The target is a DUF4920 domain-containing protein.

Target sequence: MKKHLLPAAVALTLIVGSCTKNAETPQAIAQAPTEKVATYGDTITAEGAITAEKLPSLLASQDSAKAKVATNVLEVCQAKGCWMKVAVEGQEPMRVTFKNYGFFMPKDIVGKEVVFEGVALKDTISVEDQRHFAEDAGKSKEEIAAITKPKPSITFVASGVQVKEGEAKDN

Starting binder sequence: QSREDNDLQYFYDKRKEYYANSFKEFEKLYKKKYPEPQPDFDKDKAFLEFLLKKYPKSSMIQRFKRQLQQ

Here is the predicted structure of the unmutated complex.
């Protein structure tokens, strides 16, 4: 039933330097002139990607869903690149992590377009859990008491990511 | 299968994000009880039990504990 592994159509899991290409690609090496992407994790394509604000509808009747998403990077973990936050139109940014910590993002991709594929996860953070988080973080009693509403949460575990480097969508 | 792996990775990220100070406390106690290295899975399971004792009504922690038992 879940036997469809990744579409390994292209072995761009060429960990050997093409995705981790040093510094800048000095020259196009038999590459298409308009497609400059860096690939991390499993090889994926950009075709059929949805926008992130459509994820709630995929999760309307289930706690997880496979998806391919195209959006912009808003923040990357500055320690190891082990998470990123991405834009969700009209909503809070979505936190994205990487399957089994098998790969990380470069720290310098904020503002770039990304396409990623993996599993979206639905959660609802109760008032009680939010207050536990605040208590653990040492928040004041006033800050904790201000937490009165459940918080919906959608996160994403990506098995493959493309970072677009040749397009400037945020002119 | 792959859903269970994603749920565990999600918990581990939320654990570090939301329970960082509790994790530091747990690690001190865990290293004292088990001076020699232990498998990561056993440590993570022990941390869930530590959190459940600290926050017995947490629906998030109870859900992740149930998923680990499955």
């Amino acid at each position: 039933m879940k036997k469809h592994l990744l579409p390994a159509a292209v072995a761009l899991t060429l960990i050997v330097g093409s995705c981790t290409k040093n510094a800048e690609t000095p020259q196009a090496i038999a590459q298409a002139p308009t497609e400059k992407v860096a690939t991390y994790g499993d090889t994926i394509t950009a075709e059929g990607a949805i926008t992130a604000e459509k994820l709630p509808s995929l999760l309307a009747s289930q706690d997880s869903a496979k998806a391919k998403v195209a959006t912009n990077v808003l923040e990357v973990c500055q320690a190891k690149g082990c998470w990123m936050k991405v834009a969700v139109e009209g909503q809070e940014p979505m936190r994205v992590t990487f399957k089994n910590y098998g790969f990380f993002m470069p720290k310098d991709i904020v503002g770039k377009e990304v396409v990623f594929e993996g599993v979206a996860l639905k959660d609802t953070i109760s008032v009680e859990d939010q207050r536990h988080f605040a208590e653990d973080a040492g928040k004041s009693k006033e800050e904790i008491a201000a937490i009165t509403k459940p918080k919906p949460s959608i996160t994403f575990v990506a098995s493959g990511v493309q970072v677009k480097e040749g397009e400037a969508k945020d002119n | 299968q792959s859903r269970e792996d994603n749920d565990l990775q999600y918990f581990y990220d939320k654990r570090k994000e939301y329970y960082a100070n509790s994790f530091k406390e747990f690690e001190k106690l865990y290293k004292k009880k088990y001076p020699e290295p232990q498998p990561d899975f056993d440590k993570d399971k022990a941390f869930l039990e530590f959190l459940l004792k600290k926050y017995p009504k947490s629906s998030m922690i109870q859900r992740f504990k149930r998923q680990l038992q499955q």

All structures and binding effects described here are computed, and none has been measured.

The first mutant combines D13P, in the binder's helix 1, with S58F, in a loop, and predicted affinity falls. Neither it nor the starting design is placed reliably on the target, so contacts cannot explain the result, although proline generally disrupts a helix when set in its middle.

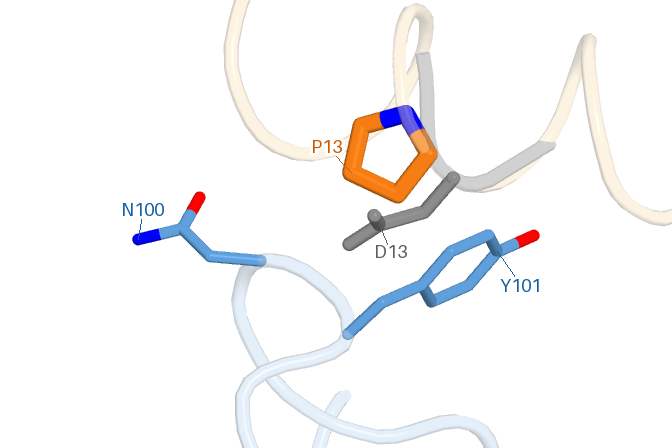
D13P near target N100 and Y101, with the old binder laid onto the new pose, the old side chain gray, the new one orange and target residues blue. In every panel, a dashed line is a polar contact in that particular model; the description keeps to bonds found in a majority of the models.

Y18M in helix 1 and S59G in helix 4, made together on the starting design, are predicted to be damaging. The pair removes an aromatic ring and adds backbone flexibility, but with no dependable pose, neither change can be singled out.

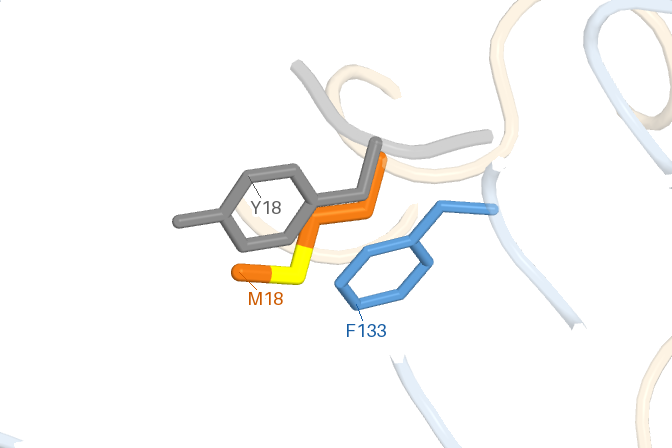
Y18M beside target F133, with the old binder overlaid on the new pose.

With Y19L, in the binder loop after helix 1, predicted affinity again falls below that of the start. Leucine is hydrophobic but lacks tyrosine's ring and hydroxyl. The binding mode remains too uncertain to tie the loss to a contact.

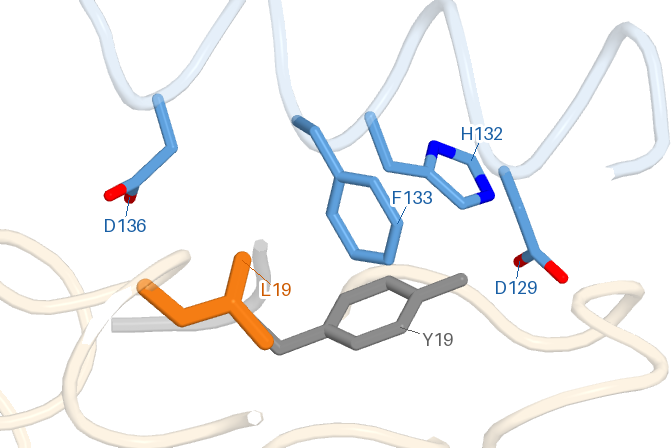
Y19L among target D129, H132, F133 and D136.

Pairing Q9Y in helix 1 with N21W in helix 2 is also predicted to be damaging. Both mutations replace an amide with a bulky aromatic group. No trustworthy pose emerges to explain the effect, and the starting design remains the running best.

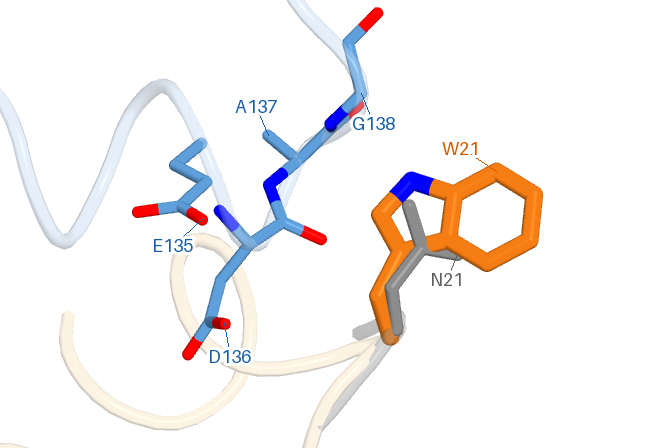
N21W near target E135, D136, A137 and G138, with the old binder overlaid on the new pose.

A20P changes the beginning of helix 2, and predicted affinity rises sharply. The binder now takes a well-defined pose, with its P20 resting against target D136 and A137. Proline suits the start of a helix, and its rigidity may steady the neighboring binder residue Y19, which lies against target F133 and D136. This mutant becomes the running best, and A20P is carried forward.

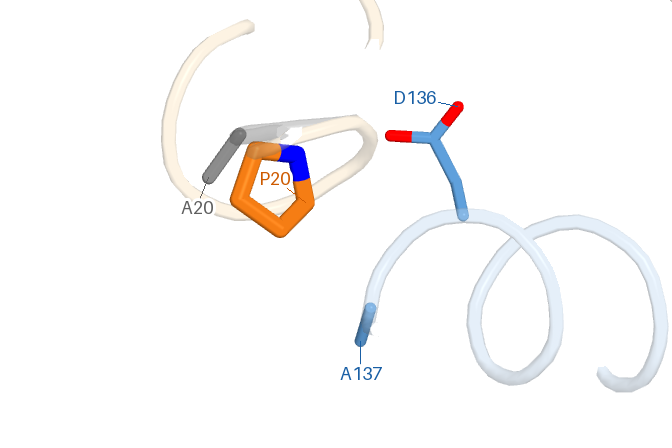
A20P beside target D136 and A137, with the old binder overlaid on the new pose.

On this background, Y19L with R63K in helix 4 is predicted to be severely damaging. In the running best, binder Y19 meets target F133 and D136, while binder R63 has no consistent partner on the target. The mutant loses its defined pose. Removing the ring is a plausible cause, but the shorter lysine may contribute too.

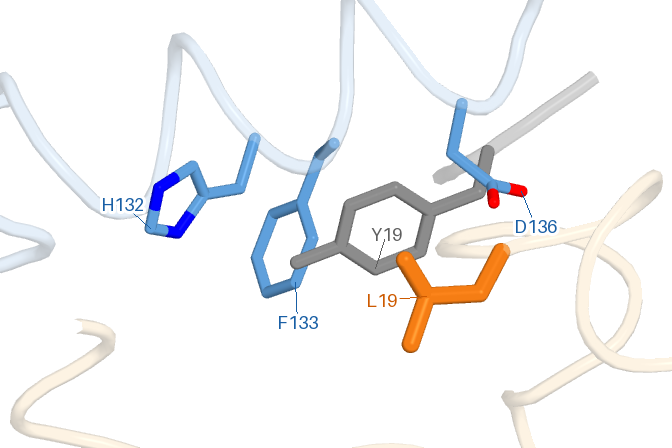
Y19L, from the mutant that also carries R63K, with target H132, F133 and D136.

Predicted affinity falls when Y19L is instead combined with D7M in helix 1. Binder position 7 trades a salt bridge with target R95 for packing against target Y101, and L19 still reaches target F133 and D136. The binder shifts: its Y10 gains contact with target T97, its K14 with target R95, and its E17 forms a salt bridge with target K85. Meanwhile, binder N6 and Q9 stop packing against target T97 and C82, respectively, and binder Y10 loses its hydrogen bond to target K85. This mutant alone cannot separate the two mutations.

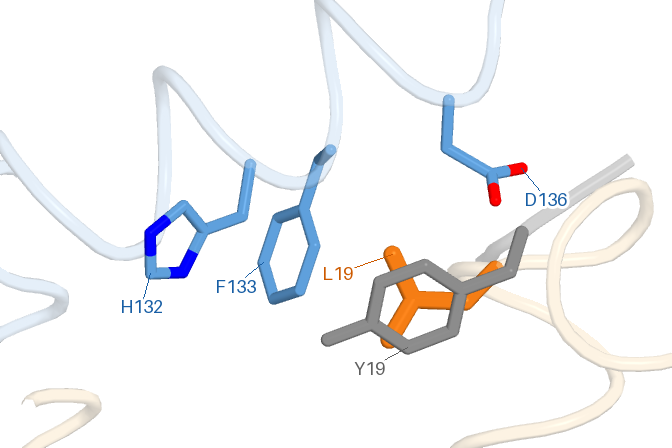
Y19L, from the mutant that also carries D7M, with target H132, F133 and D136.

Made by itself on the running best, Y19L is predicted to be damaging. Leucine keeps tyrosine's target partners, F133 and D136, but binder Y18 comes away from F133, while binder M60 gains contact with target I125. The inference is that a flat ring fits this target helix better than a branched side chain does, and helps keep its neighbor in place.

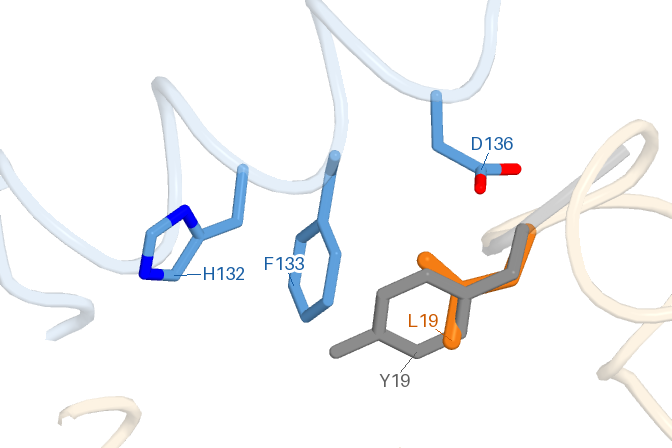
Y19L as a single mutation, with target H132, F133 and D136.

Y19H puts a different ring at the same position, and predicted affinity falls steeply. Where tyrosine lay against target F133 and D136, the mutant can no longer be positioned with confidence. Histidine is smaller and more polar, which suggests that aromatic character alone is not enough.

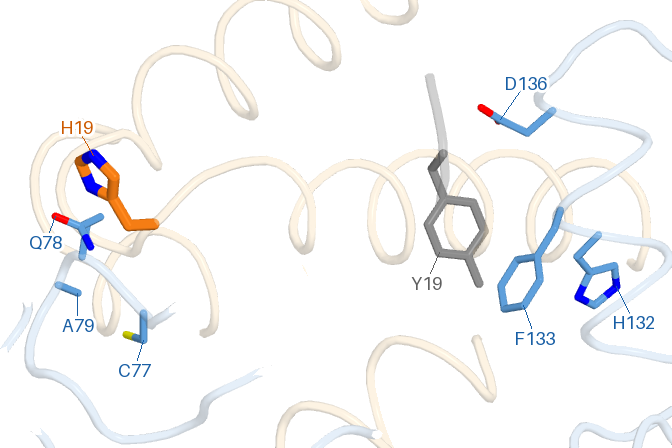
Y19H laid onto the earlier design's pose, with target residues including H132, F133 and D136.

The mutant carrying D5E in helix 1 along with Y19L is predicted to be strongly damaging. Beforehand, binder D5 hydrogen-bonds through its backbone to target Y101, and binder Y19 contacts target F133 and D136. Afterward, no reliable pose remains. The loss exceeds that of Y19L alone, so the longer acid probably adds a cost in this combination, though the contacts do not show how.

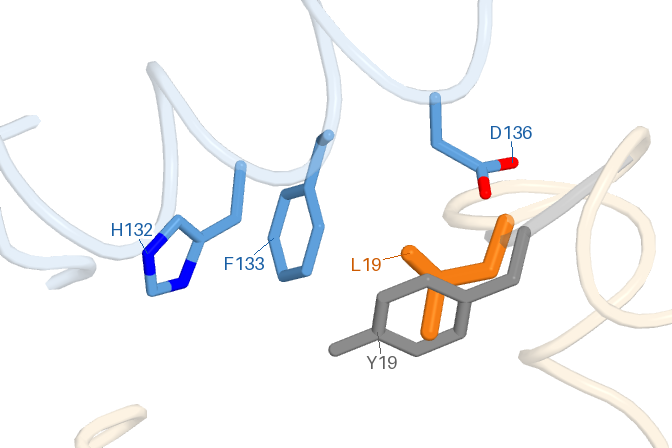
Y19L, from the mutant that also carries D5E, with target H132, F133 and D136.

D5V together with P20N brings a large fall in predicted affinity. Binder V5 loses the backbone hydrogen bond to target Y101 and finds no lasting replacement. Binder N20 makes a backbone hydrogen bond to target D136 in place of proline's packing against D136 and A137. The pose moves, and binder N6, D7 and Y10 lose interactions with target T97, R95 and W83, respectively. Losing proline's rigidity and adding valine, a poor helix former, could both matter.

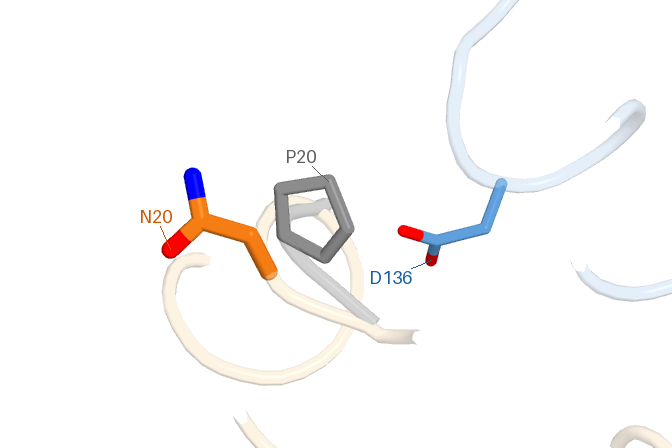
P20N beside target D136, with the old binder overlaid on the new pose.

R15M, in helix 1, is predicted to be tolerated. Neither side chain holds a stable contact with the target, yet the binder repositions. Its D7 leaves the salt bridge with target R95 to lie against target Y101, and its E17 pairs with R95 instead. Binder Y10 gives up its hydrogen bond to target K85 and takes over from binder N6 in packing against target T97. These exchanges appear to balance, and the running best is unchanged.

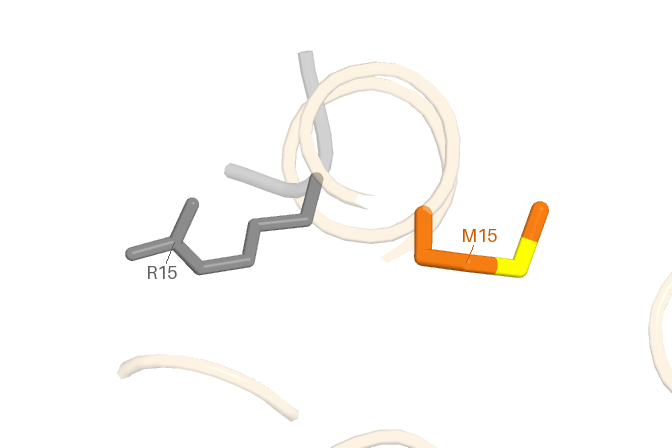
R15M with the old binder overlaid on the new pose and no target residue near enough to draw.

Predicted affinity holds about level with N6Y, also in helix 1. Asparagine both hydrogen-bonds to and sits against target T97 and Y101, whereas tyrosine only packs against Y101. The broader ring may make up for the lost polar interactions. The mutation is not kept.

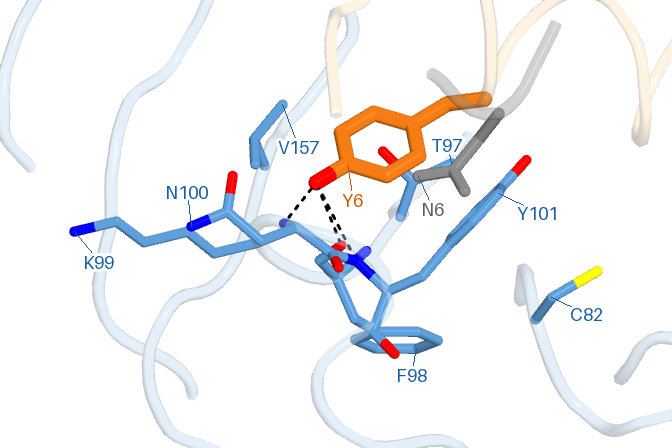
N6Y with surrounding target residues, including T97, F98, N100 and Y101.

Y19Q is predicted to be highly damaging. Tyrosine's packing against target F133 and D136 gives way to an uncertain pose. Like histidine, glutamine fares worse than leucine on this background, consistent with a site that needs a broad, mostly nonpolar side chain.

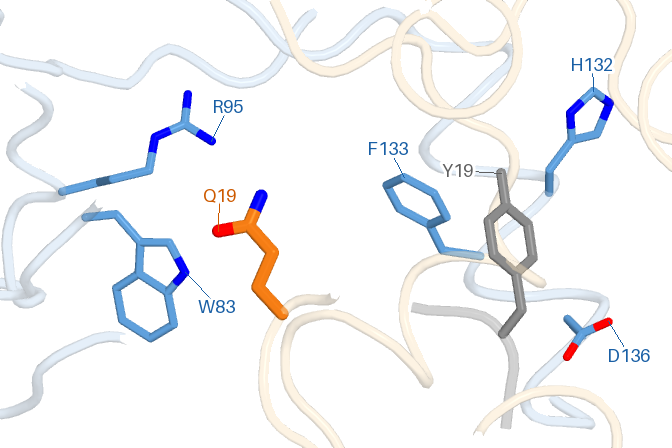
Y19Q laid onto the earlier design's pose, with target W83, R95, H132, F133 and D136.

At the end of helix 1, Y18K is predicted to be tolerated. Lysine lies against target F133 as tyrosine did, presumably through the hydrocarbon part of its side chain. Binder position 18 thus seems less dependent on a ring than position 19. The running best still carries only A20P.

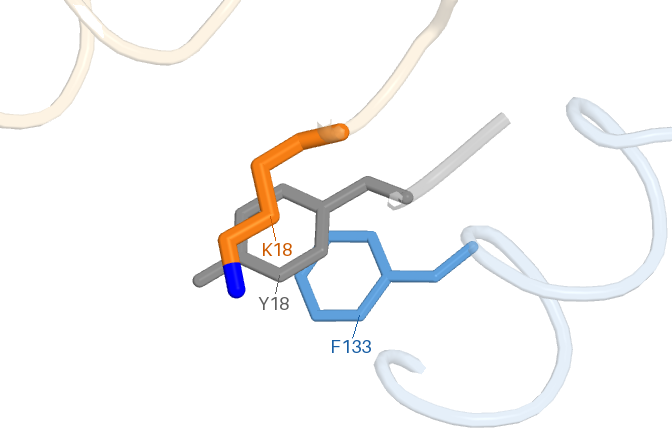
Y18K beside target F133.

When D7M and R15M are made together, predicted affinity rises greatly. Binder M7 packs against target Y101 in place of aspartate's salt bridge with target R95, while position 15 still has no persistent target contact. In the shifted pose, binder N6 stops packing against target T97, hydrogen-bonds to target K80 and the Y101 backbone, and meets target F104. Binder Y10 lets go of target K85.

Since R15M alone changes predicted affinity little, the gain points to D7M, at least with M15 present. Flexible, nonpolar methionine plausibly suits the ring of target Y101 better than a charged aspartate does. D7M is not tested alone, so it may need R15M, or Y19L may have masked its benefit earlier. Both mutations join A20P in the new running best.

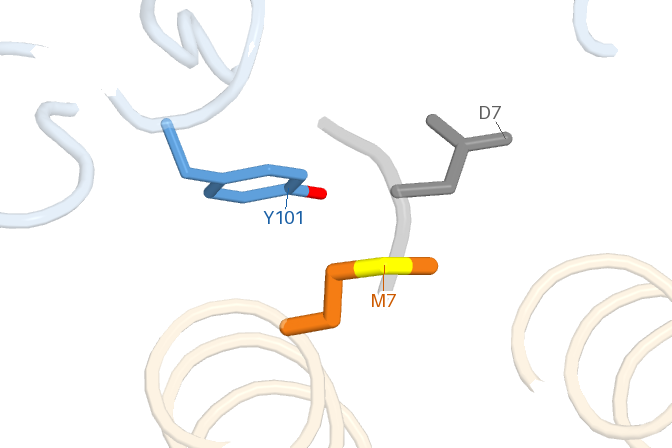
D7M beside target Y101, with the old binder overlaid on the new pose.

Y19T, made on this running best, is predicted to be damaging. Tyrosine spans target H132, F133 and D136, but the shorter threonine misses H132. Binder Y18 also stops packing against target R95, and a new contact between binder M15 and target F133 apparently does not compensate. Reduced coverage of the target helix is the likely cost, and Y19 stays.

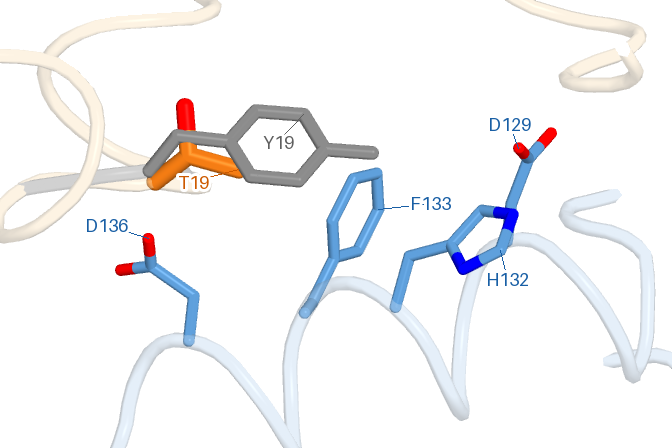
Y19T among target D129, H132, F133 and D136.

The best design overall carries D7M, R15M and A20P, and its predicted affinity is far above that of the start, with a confidently modelled interface.

Final binder sequence: QSREDNMLQYFYDKMKEYYPNSFKEFEKLYKKKYPEPQPDFDKDKAFLEFLLKKYPKSSMIQRFKRQLQQ

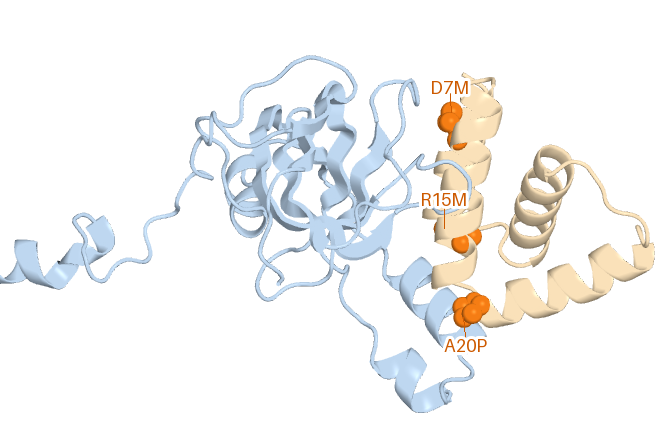
The whole final complex, with the target pale blue, the binder pale orange and the side chains changed by D7M, R15M and A20P as orange spheres.

The predictions favor a binder that covers both the target helix bearing H132, F133 and D136 and the target loop around Y101. Against the helix, they favor tyrosine at binder position 19, followed by proline at 20. That proline is not among the final design's direct contacts, so its value may lie in shaping the backbone next to binder N21 and S22, which hydrogen-bond to target D136. At the loop, they favor methionine at binder position 7, in company with M15, beside an asparagine at 6 that hydrogen-bonds to target K80 and Y101. Binder positions 6 and 18 accept tyrosine and lysine, respectively, though this is shown only before D7M and R15M are added.

The rest of the modelled interface is less directly tested. In helix 1, binder Q9 lies against target A79 and C82, aromatic Y10 covers target W83, R95 and T97, and D13 hydrogen-bonds to target W83. Charges are complementary, with binder E17 facing target K85 and R95, and binder K14 and R63 facing target D123. Binder S58 and S59 offer small hydrogen-bonding side chains to target D129, while binder Y55 rests on target H132 and binder M60 on target I125 and F133.

Above all, the predictions favor leaving binder Y19 in place: leucine and threonine are predicted to be damaging there, and histidine and glutamine severely so. They also argue against replacing binder P20 or D5, although that evidence comes from mutants with paired mutations.